Scientist: The target is a winged helix-turn-helix transcriptional regulator from Verrucomicrobiae, possibly a single domain of it: MRSIKKSPIVVTSPPPKQKLSRPALEKVAGIFSAFADATRLSILQELRGGRLSVGELVANLGTSQANISKHLKLLHQAGLLTREREGLQVFYKVSEDSVYEMCQFACKRLNENAQASITEDYFI

The starting minibinder is: SSEKEALLQLLKAFARWVQARIRKAEAREAAGEIDEDTPVTAGMSLRELRELKRAVDSQIEELEEELS

The two are predicted to dock like this:
Amino acid sequence: MRSIKKSPIVVTSPPPKQKLSRPALEKVAGIFSAFADATRLSILQELRGGRLSVGELVANLGTSQANISKHLKLLHQAGLLTREREGLQVFYKVSEDSVYEMCQFACKRLNENAQASITEDYFI
Amino acid sequence: SSEKEALLQLLKAFARWVQARIRKAEAREAAGEIDEDTPVTAGMSLRELRELKRAVDSQIEELEEELS
Repeated sequence: MRSIKKSPIVVTSPPPKQKLSRPALEKVAGIFSAFADATRLSILQELRGGRLSVGELVANLGTSQANISKHLKLLHQAGLLTREREGLQVFYKVSEDSVYEMCQFACKRLNENAQASITEDYFI
Repeated sequence: SSEKEALLQLLKAFARWVQARIRKAEAREAAGEIDEDTPVTAGMSLRELRELKRAVDSQIEELEEELS
């Protein structure tokens, strides 16, 4: 049973919904925009097994350190990664497991849409 | 529809992420490291994260009602 509506609201219209301000919506858009890049999704995929250094991500993804560092900064600024220095190395990991839950819904939709033509499975 | 169900699951995952960030910011506030208006996640303060959580929860409730 949903309990959002209050009994006994008998005659009034439903309570007004709270809307996010424009600046808040821009910050939310920024968080979701951080997911919208194949390299950044690949970084998240690599991090599923635990934290990795920048060098390990460069080696695993086969692109330049400058490109990986740029994408790591974007993901970290969006709050999707945490960063930790150990000695001379910097390690990244996903901030919360729920980051992957958000990624999985995109992959599930792609798999459902692909069923009409060619079967492809996507997993991040 | 399956599109609304997928959206609902995405919003729930996002709400869990926002809540986890709130809990970490609350621990820092209790330790005296930040106040409610210090940016802590994606340029958002604890105050802004709480507002975001309420808005997302409201959208989840509305969507659940539509699907019931």

Colleague: All structures and binding changes here come from computer prediction, not measurement.

Scientist: Does S58→A in the binder's second helix improve predicted binding?

Colleague: No, it is on a par, so we keep the starting design. The serine only grazes target K17, suggesting little to lose, though the mutant's pose is uncertain.

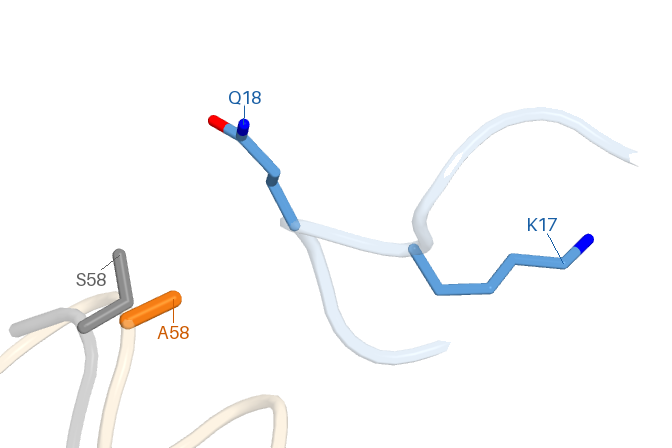
S58→A near target K17 and Q18, with the old side chain gray, the new one orange and target residues blue. Only one of the repeated predictions is pictured each time, with dashes for its possible hydrogen bonds; the text follows the consensus of the predictions, so the two can differ.

Scientist: What does E65→S, farther along that helix, do to the interaction?

Colleague: Nothing notable; the predicted interaction holds, and we leave it out. Neither side chain touches the target consistently. A salt bridge appears between binder E62 and target K17, without evident benefit.

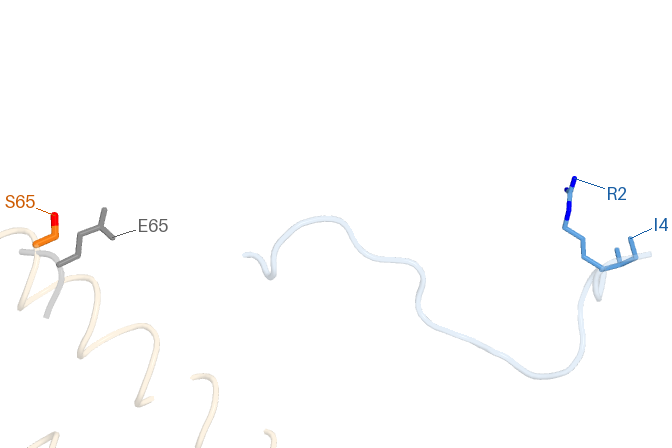
E65→S with target R2 and I4.

Scientist: In which direction do E3→Q, A13→L, F14→K and E64→D together push binding?

Colleague: Downward, in the prediction, and with no reliable pose. In the working design's first helix, E3 pairs with target R109, A13 sits against target E101 and M102, and F14 rests on target V28, I31, F32 and M102. Binder E64 has no lasting contact. Putting a charged lysine on that hydrophobic patch is a plausible culprit, but the substitutions can't be separated.

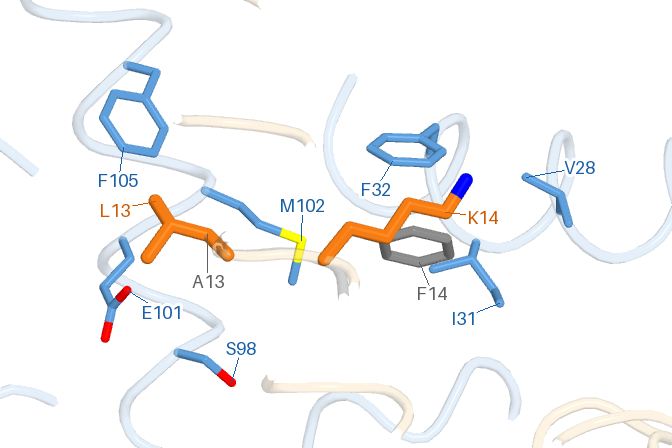
A13→L and F14→K overlaid on the earlier pose, with target V28, I31, F32, E101 and M102.

Scientist: Does M44→F, in the loop between the helices, improve on the working design?

Colleague: Yes, predicted binding improves, and this becomes the working design. Both side chains lie against target K27, so the contacts don't explain the gain. A rigid ring may cover the lysine's hydrocarbon stem better than flexible methionine does.

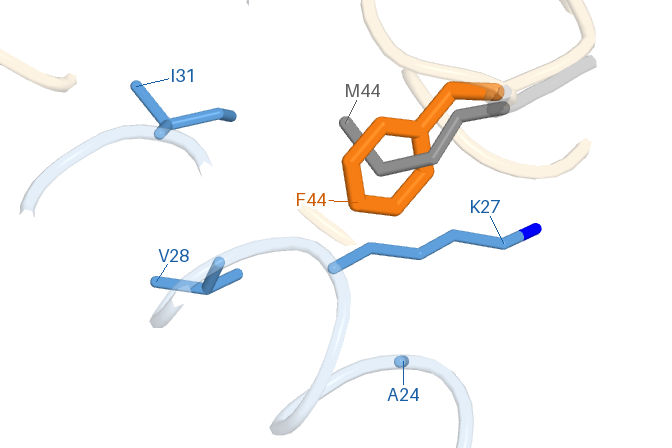
M44→F with target A24, K27, V28 and I31.

Scientist: What do S2→A, A6→T, F14→Y and L52→I do to the interaction?

Colleague: They loosen it greatly in the model, leaving no dependable pose. Binder S2 only brushes target R109, but A6 meets target F105 and L52 meets target L20 and V28. Tyrosine would bring a hydroxyl into F14's hydrophobic surroundings, while threonine and isoleucine branch near the backbone and may fit differently. Any of these could contribute.

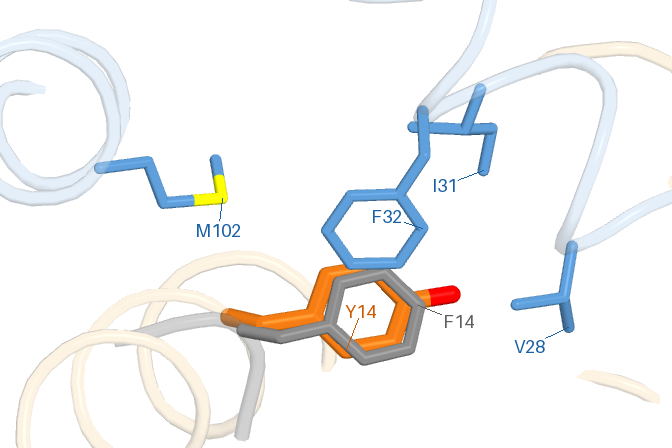
F14→Y with target V28, I31, F32 and M102.

Scientist: Which way does L10→K, in the first helix, push binding?

Colleague: Nowhere; predicted binding stays put, so leucine remains. It touches target F32, M102 and F105, whereas lysine keeps only F105. Lysine's long stem can presumably lie against that ring while its charge stays in water.

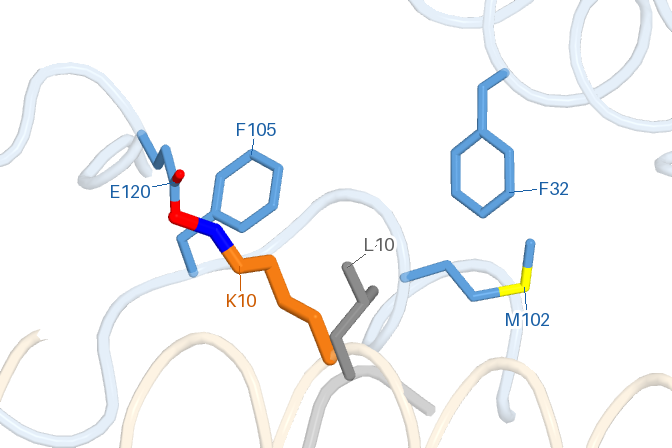
L10→K with target F32, M102, F105 and E120.

Scientist: Is binding better with L10→A, F14→L, T41→N and F44→M?

Colleague: No, predicted binding declines sharply, and the pose is unresolved. Binder positions 10 and 14 both shrink, which probably leaves the patch around target F32 and M102 less covered. The loop also gives up its helpful phenylalanine, while its T41 only skims target G79. The losses may well add up.

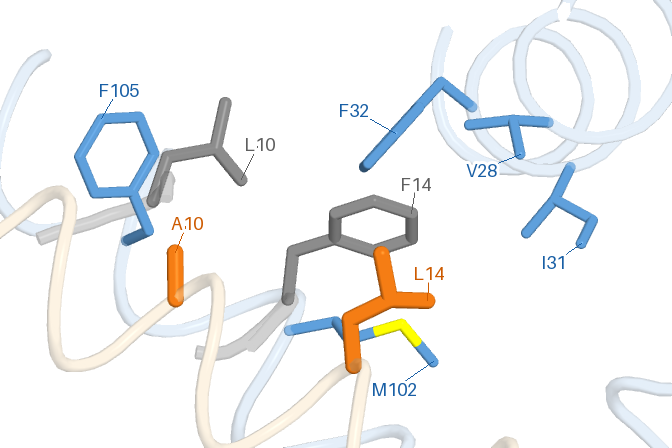
F14→L and L10→A with target V28, I31, F32, M102 and F105.

Scientist: What happens to the interaction with L7→M, W17→L, T41→Y and R54→D?

Colleague: It is predicted to loosen greatly, with no trustworthy pose. Binder L7, T41 and R54 have little or no target contact, but W17, in the first helix, lies against target I31, G79, L80, E96 and M102. Leucine may be too small for that site, though this mutant doesn't isolate it.

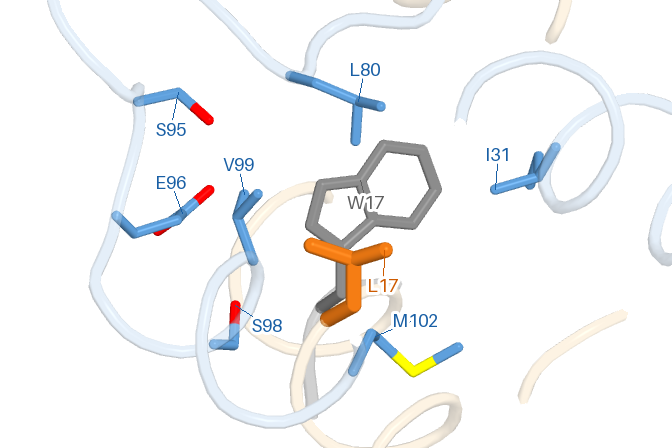
W17→L with target I31, L80, E96 and M102.

Scientist: In which direction do W17→F, R21→Q, K24→R and A55→H push binding?

Colleague: Strongly upward in the prediction, and all four enter the working design. Binder F17 keeps most of tryptophan's neighbors and the backbone hydrogen bond to target S98, trading target E96 for hydrophobic V99. Binder positions 21 and 24 give up their salt bridges to target E96. Instead, Q21 hydrogen-bonds to target S95 and the G79 backbone, and R24 leans on target T82.

On the second helix, H55 adds a hydrogen bond to the target's Q18 backbone and lies along its K19 and L20. The binder's loop shifts contacts too: F44 reaches target V28 and I31, and A42 forms a backbone hydrogen bond with target Q77. This mutant alone can't apportion the credit.

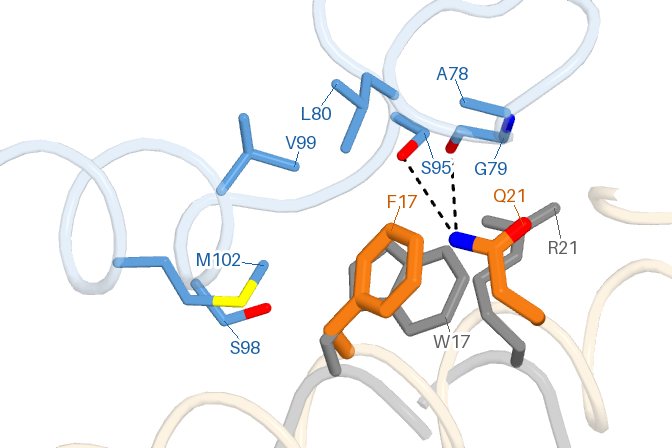
W17→F and R21→Q with target G79, L80, S95, V99 and M102.

Scientist: Do F17→Y, A42→S, F44→Y and S58→A improve on that design?

Colleague: No, computed binding falls steeply, and no pose is convincing. Binder F17, A42 and F44 all touch target I31, and each gains a hydroxyl. Burying those polar groups without partners could be costly. Binder S58, which now touches target P16, also changes, so the cause remains open.

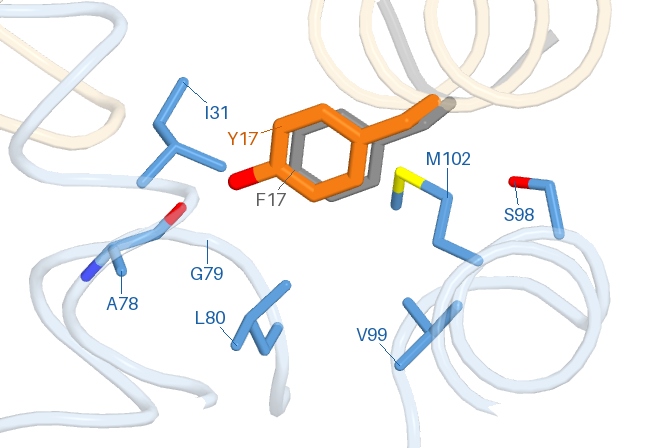
F17→Y overlaid on the earlier pose, with target I31, L80, V99 and M102.

Scientist: What does R16→A, in the first helix, do to the interaction?

Colleague: It loosens the modelled interaction. Arginine forms a salt bridge with target E101, whereas alanine scarcely reaches target S98. Binder Q21 also loses its hydrogen bond to target S95. The charge pair appears worth keeping.

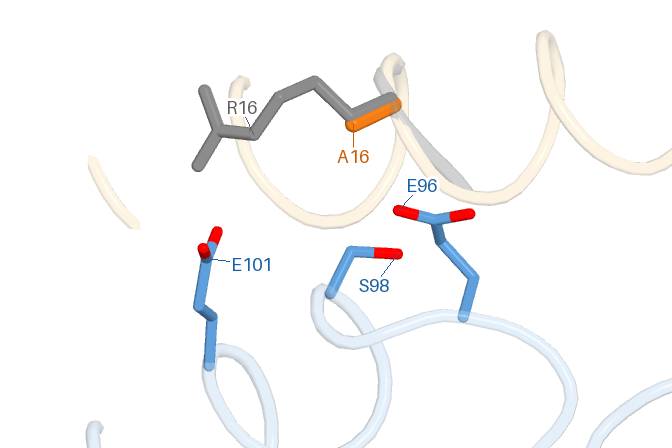
R16→A with target E96, S98 and E101.

Scientist: Where does F17→W alone push binding?

Colleague: Downward, by prediction, so phenylalanine stays. Tryptophan hydrogen-bonds to target S95 and the G79 backbone, but binder Q21 loses those same bonds. The contact with target V99 goes too, as does binder F14's with target I31. The smaller ring seems to suit the pocket while leaving the polar partners to glutamine.

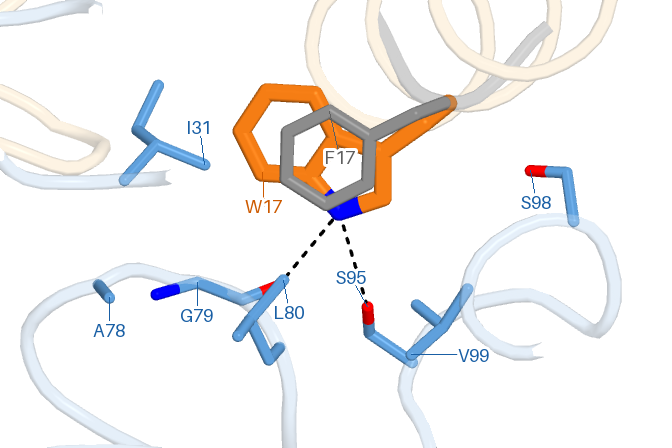
F17→W with target I31, G79, S95 and V99.

Scientist: Does the mutant with Q9→A, L10→A, A42→S and F44→Y bind better?

Colleague: No, it is predicted to bind far more weakly, and its placement is uncertain. Binder Q9 has no stable contact, but shortening L10 would withdraw it from target M102 and F105. The loop hydroxyls beside target I31 recur here with F17 intact, which adds to the suspicion against them without proving it.

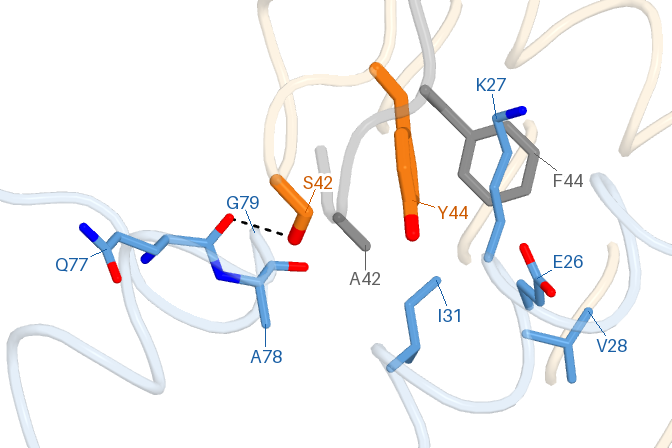
F44→Y and A42→S with target K27, V28, I31 and Q77.

Scientist: What do F17→W, F44→M, H55→A and S58→E do to the interaction?

Colleague: They loosen it greatly in the model, with no clear pose. The first three restore starting residues, in the pocket by target L80, on the loop by target K27 and on the second helix by target Q18. Tryptophan and methionine have each fared worse than phenylalanine in single comparisons, so several losses probably combine.

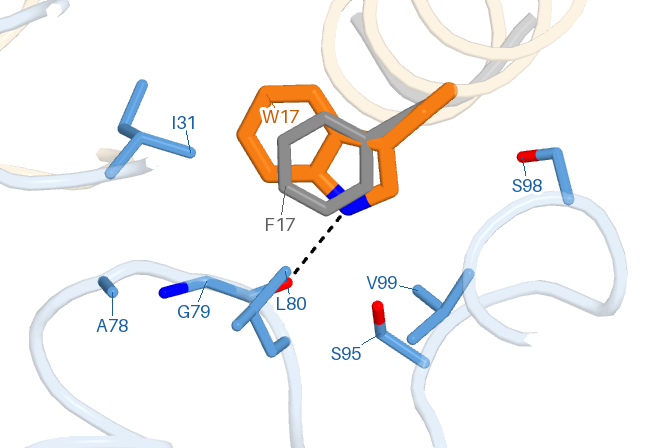
F17→W with target I31, G79, L80 and V99.

Scientist: Which way does L10→K push binding in the current working design?

Colleague: Upward this time, in the prediction, and we carry it forward. Lysine again keeps target F105 and lets go of M102. Binder A13 gains a backbone hydrogen bond to target S98 and F44 reaches target A24, while F14 loses target I31. A small resettling may be responsible, though the contacts don't settle it. A neutral substitution can evidently become useful once other positions change.

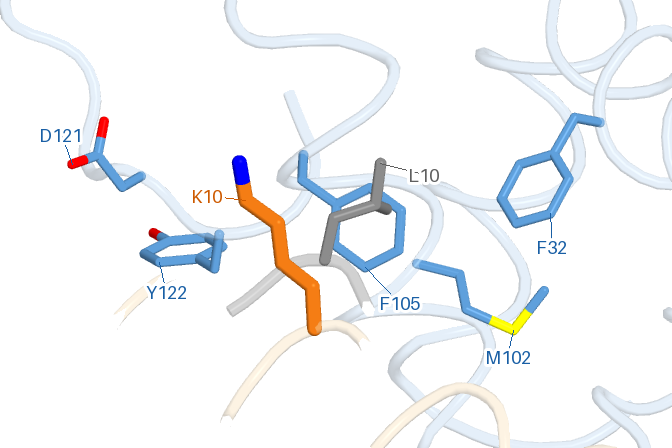
L10→K with target F32, M102, F105, D121 and Y122.

Scientist: Does S58→D improve binding?

Colleague: No, predicted binding is on a par, and serine stays. Neither residue holds a target contact in this design, so the added charge probably faces water.

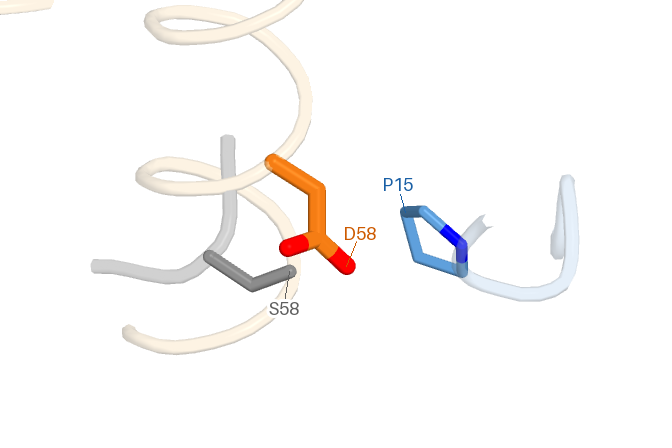
S58→D with target P15.

Scientist: What does E51→A, in the second helix, do to the interaction?

Colleague: Nothing notable; the computed interaction holds, and we retain glutamate. Neither side chain engages the target consistently, so there is apparently little to disrupt.

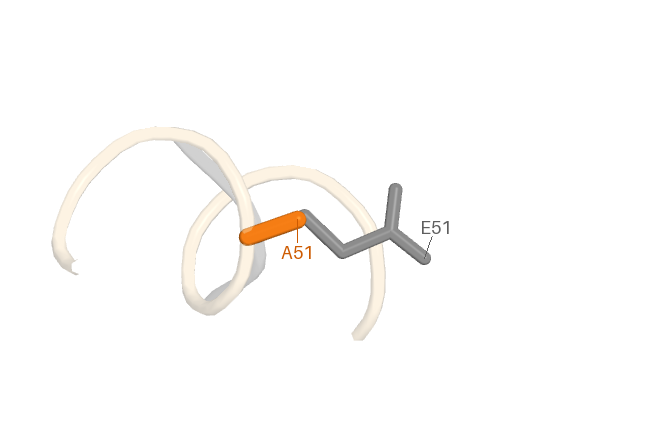
E51→A, with no target residue near enough to draw.

Scientist: In which direction does H55→A push binding?

Colleague: Steeply downward in the prediction, so histidine stays. Alanine still touches target L20, but loses target K19 and the hydrogen bond to the Q18 backbone. A new bond from binder R24 to the target's S95 backbone doesn't compensate. Histidine likely anchors this target loop by offering both a flat ring and a polar nitrogen.

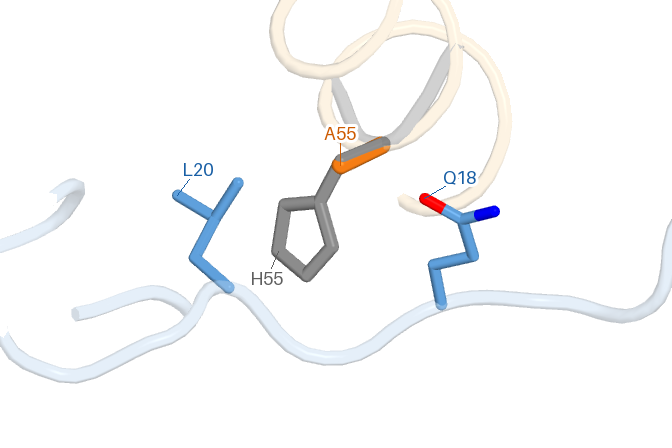
H55→A with target Q18 and L20, the old binder overlaid on the new pose.

Scientist: Does R16→M improve on the working design?

Colleague: No, predicted binding declines. Methionine rests against target S98 but cannot form the salt bridge to target E101. Since alanine also lost ground, the positive charge seems to matter, and length alone doesn't replace it.

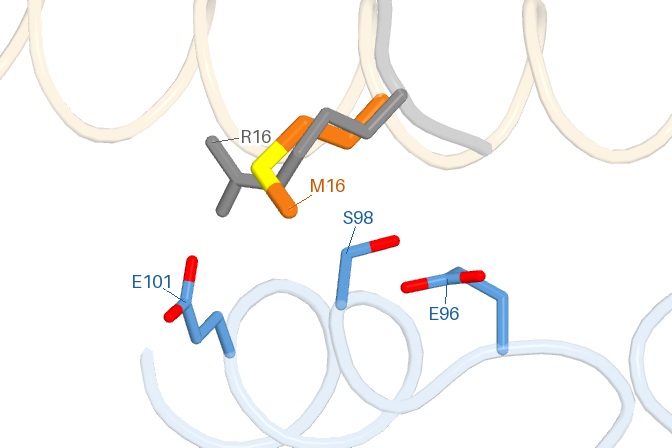
R16→M with target E96, S98 and E101.

Scientist: Which design comes out best overall?

Colleague: The working design, carrying L10→K, W17→F, R21→Q, K24→R, M44→F and A55→H. It is predicted to bind far better than the start, with a confidently modelled interface. Its sequence is: SSEKEALLQKLKAFARFVQAQIRRAEAREAAGEIDEDTPVTAGFSLRELRELKRHVDSQIEELEEELS

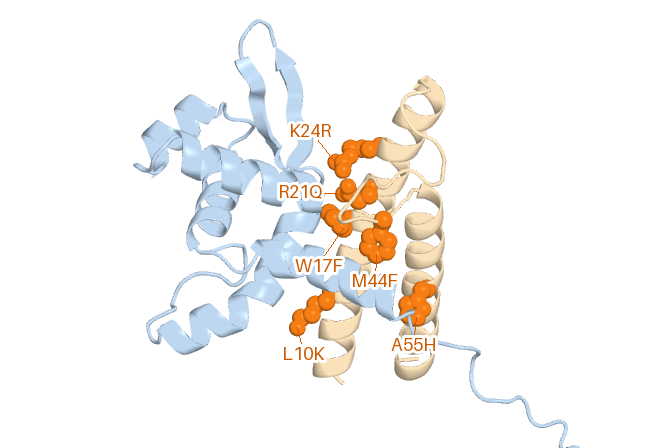
The final complex, with the target pale blue, the binder pale orange and side chains that differ from the start as orange spheres.

Scientist: What does this target want from a binder?

Colleague: The predictions favor an aromatic center: binder F14 on target V28, F32 and M102, F17 among target I31, L80, V99 and M102, and F44 over target A24, K27, V28 and I31. Binder A42 and L52 extend that hydrophobic surface. The case for F14 is less direct, since it only changed alongside other residues.

Around the center, they favor specific polar partners, especially binder H55 for the target's Q18 backbone and R16 for target E101. Binder Q21 bonds to target G79 and S95, and E48 pairs with target K27, though neither was varied alone. Lysine suits binder position 10, beside target F105, once the other substitutions are present, while positions 51, 58 and 65 appear tolerant.

They disfavor removing H55 or R16's charge, methionine at binder position 44, and tryptophan at 17 alongside Q21. More tentatively, avoid shrinking the central side chains or adding hydroxyls or charges where they meet the target's hydrophobic patch.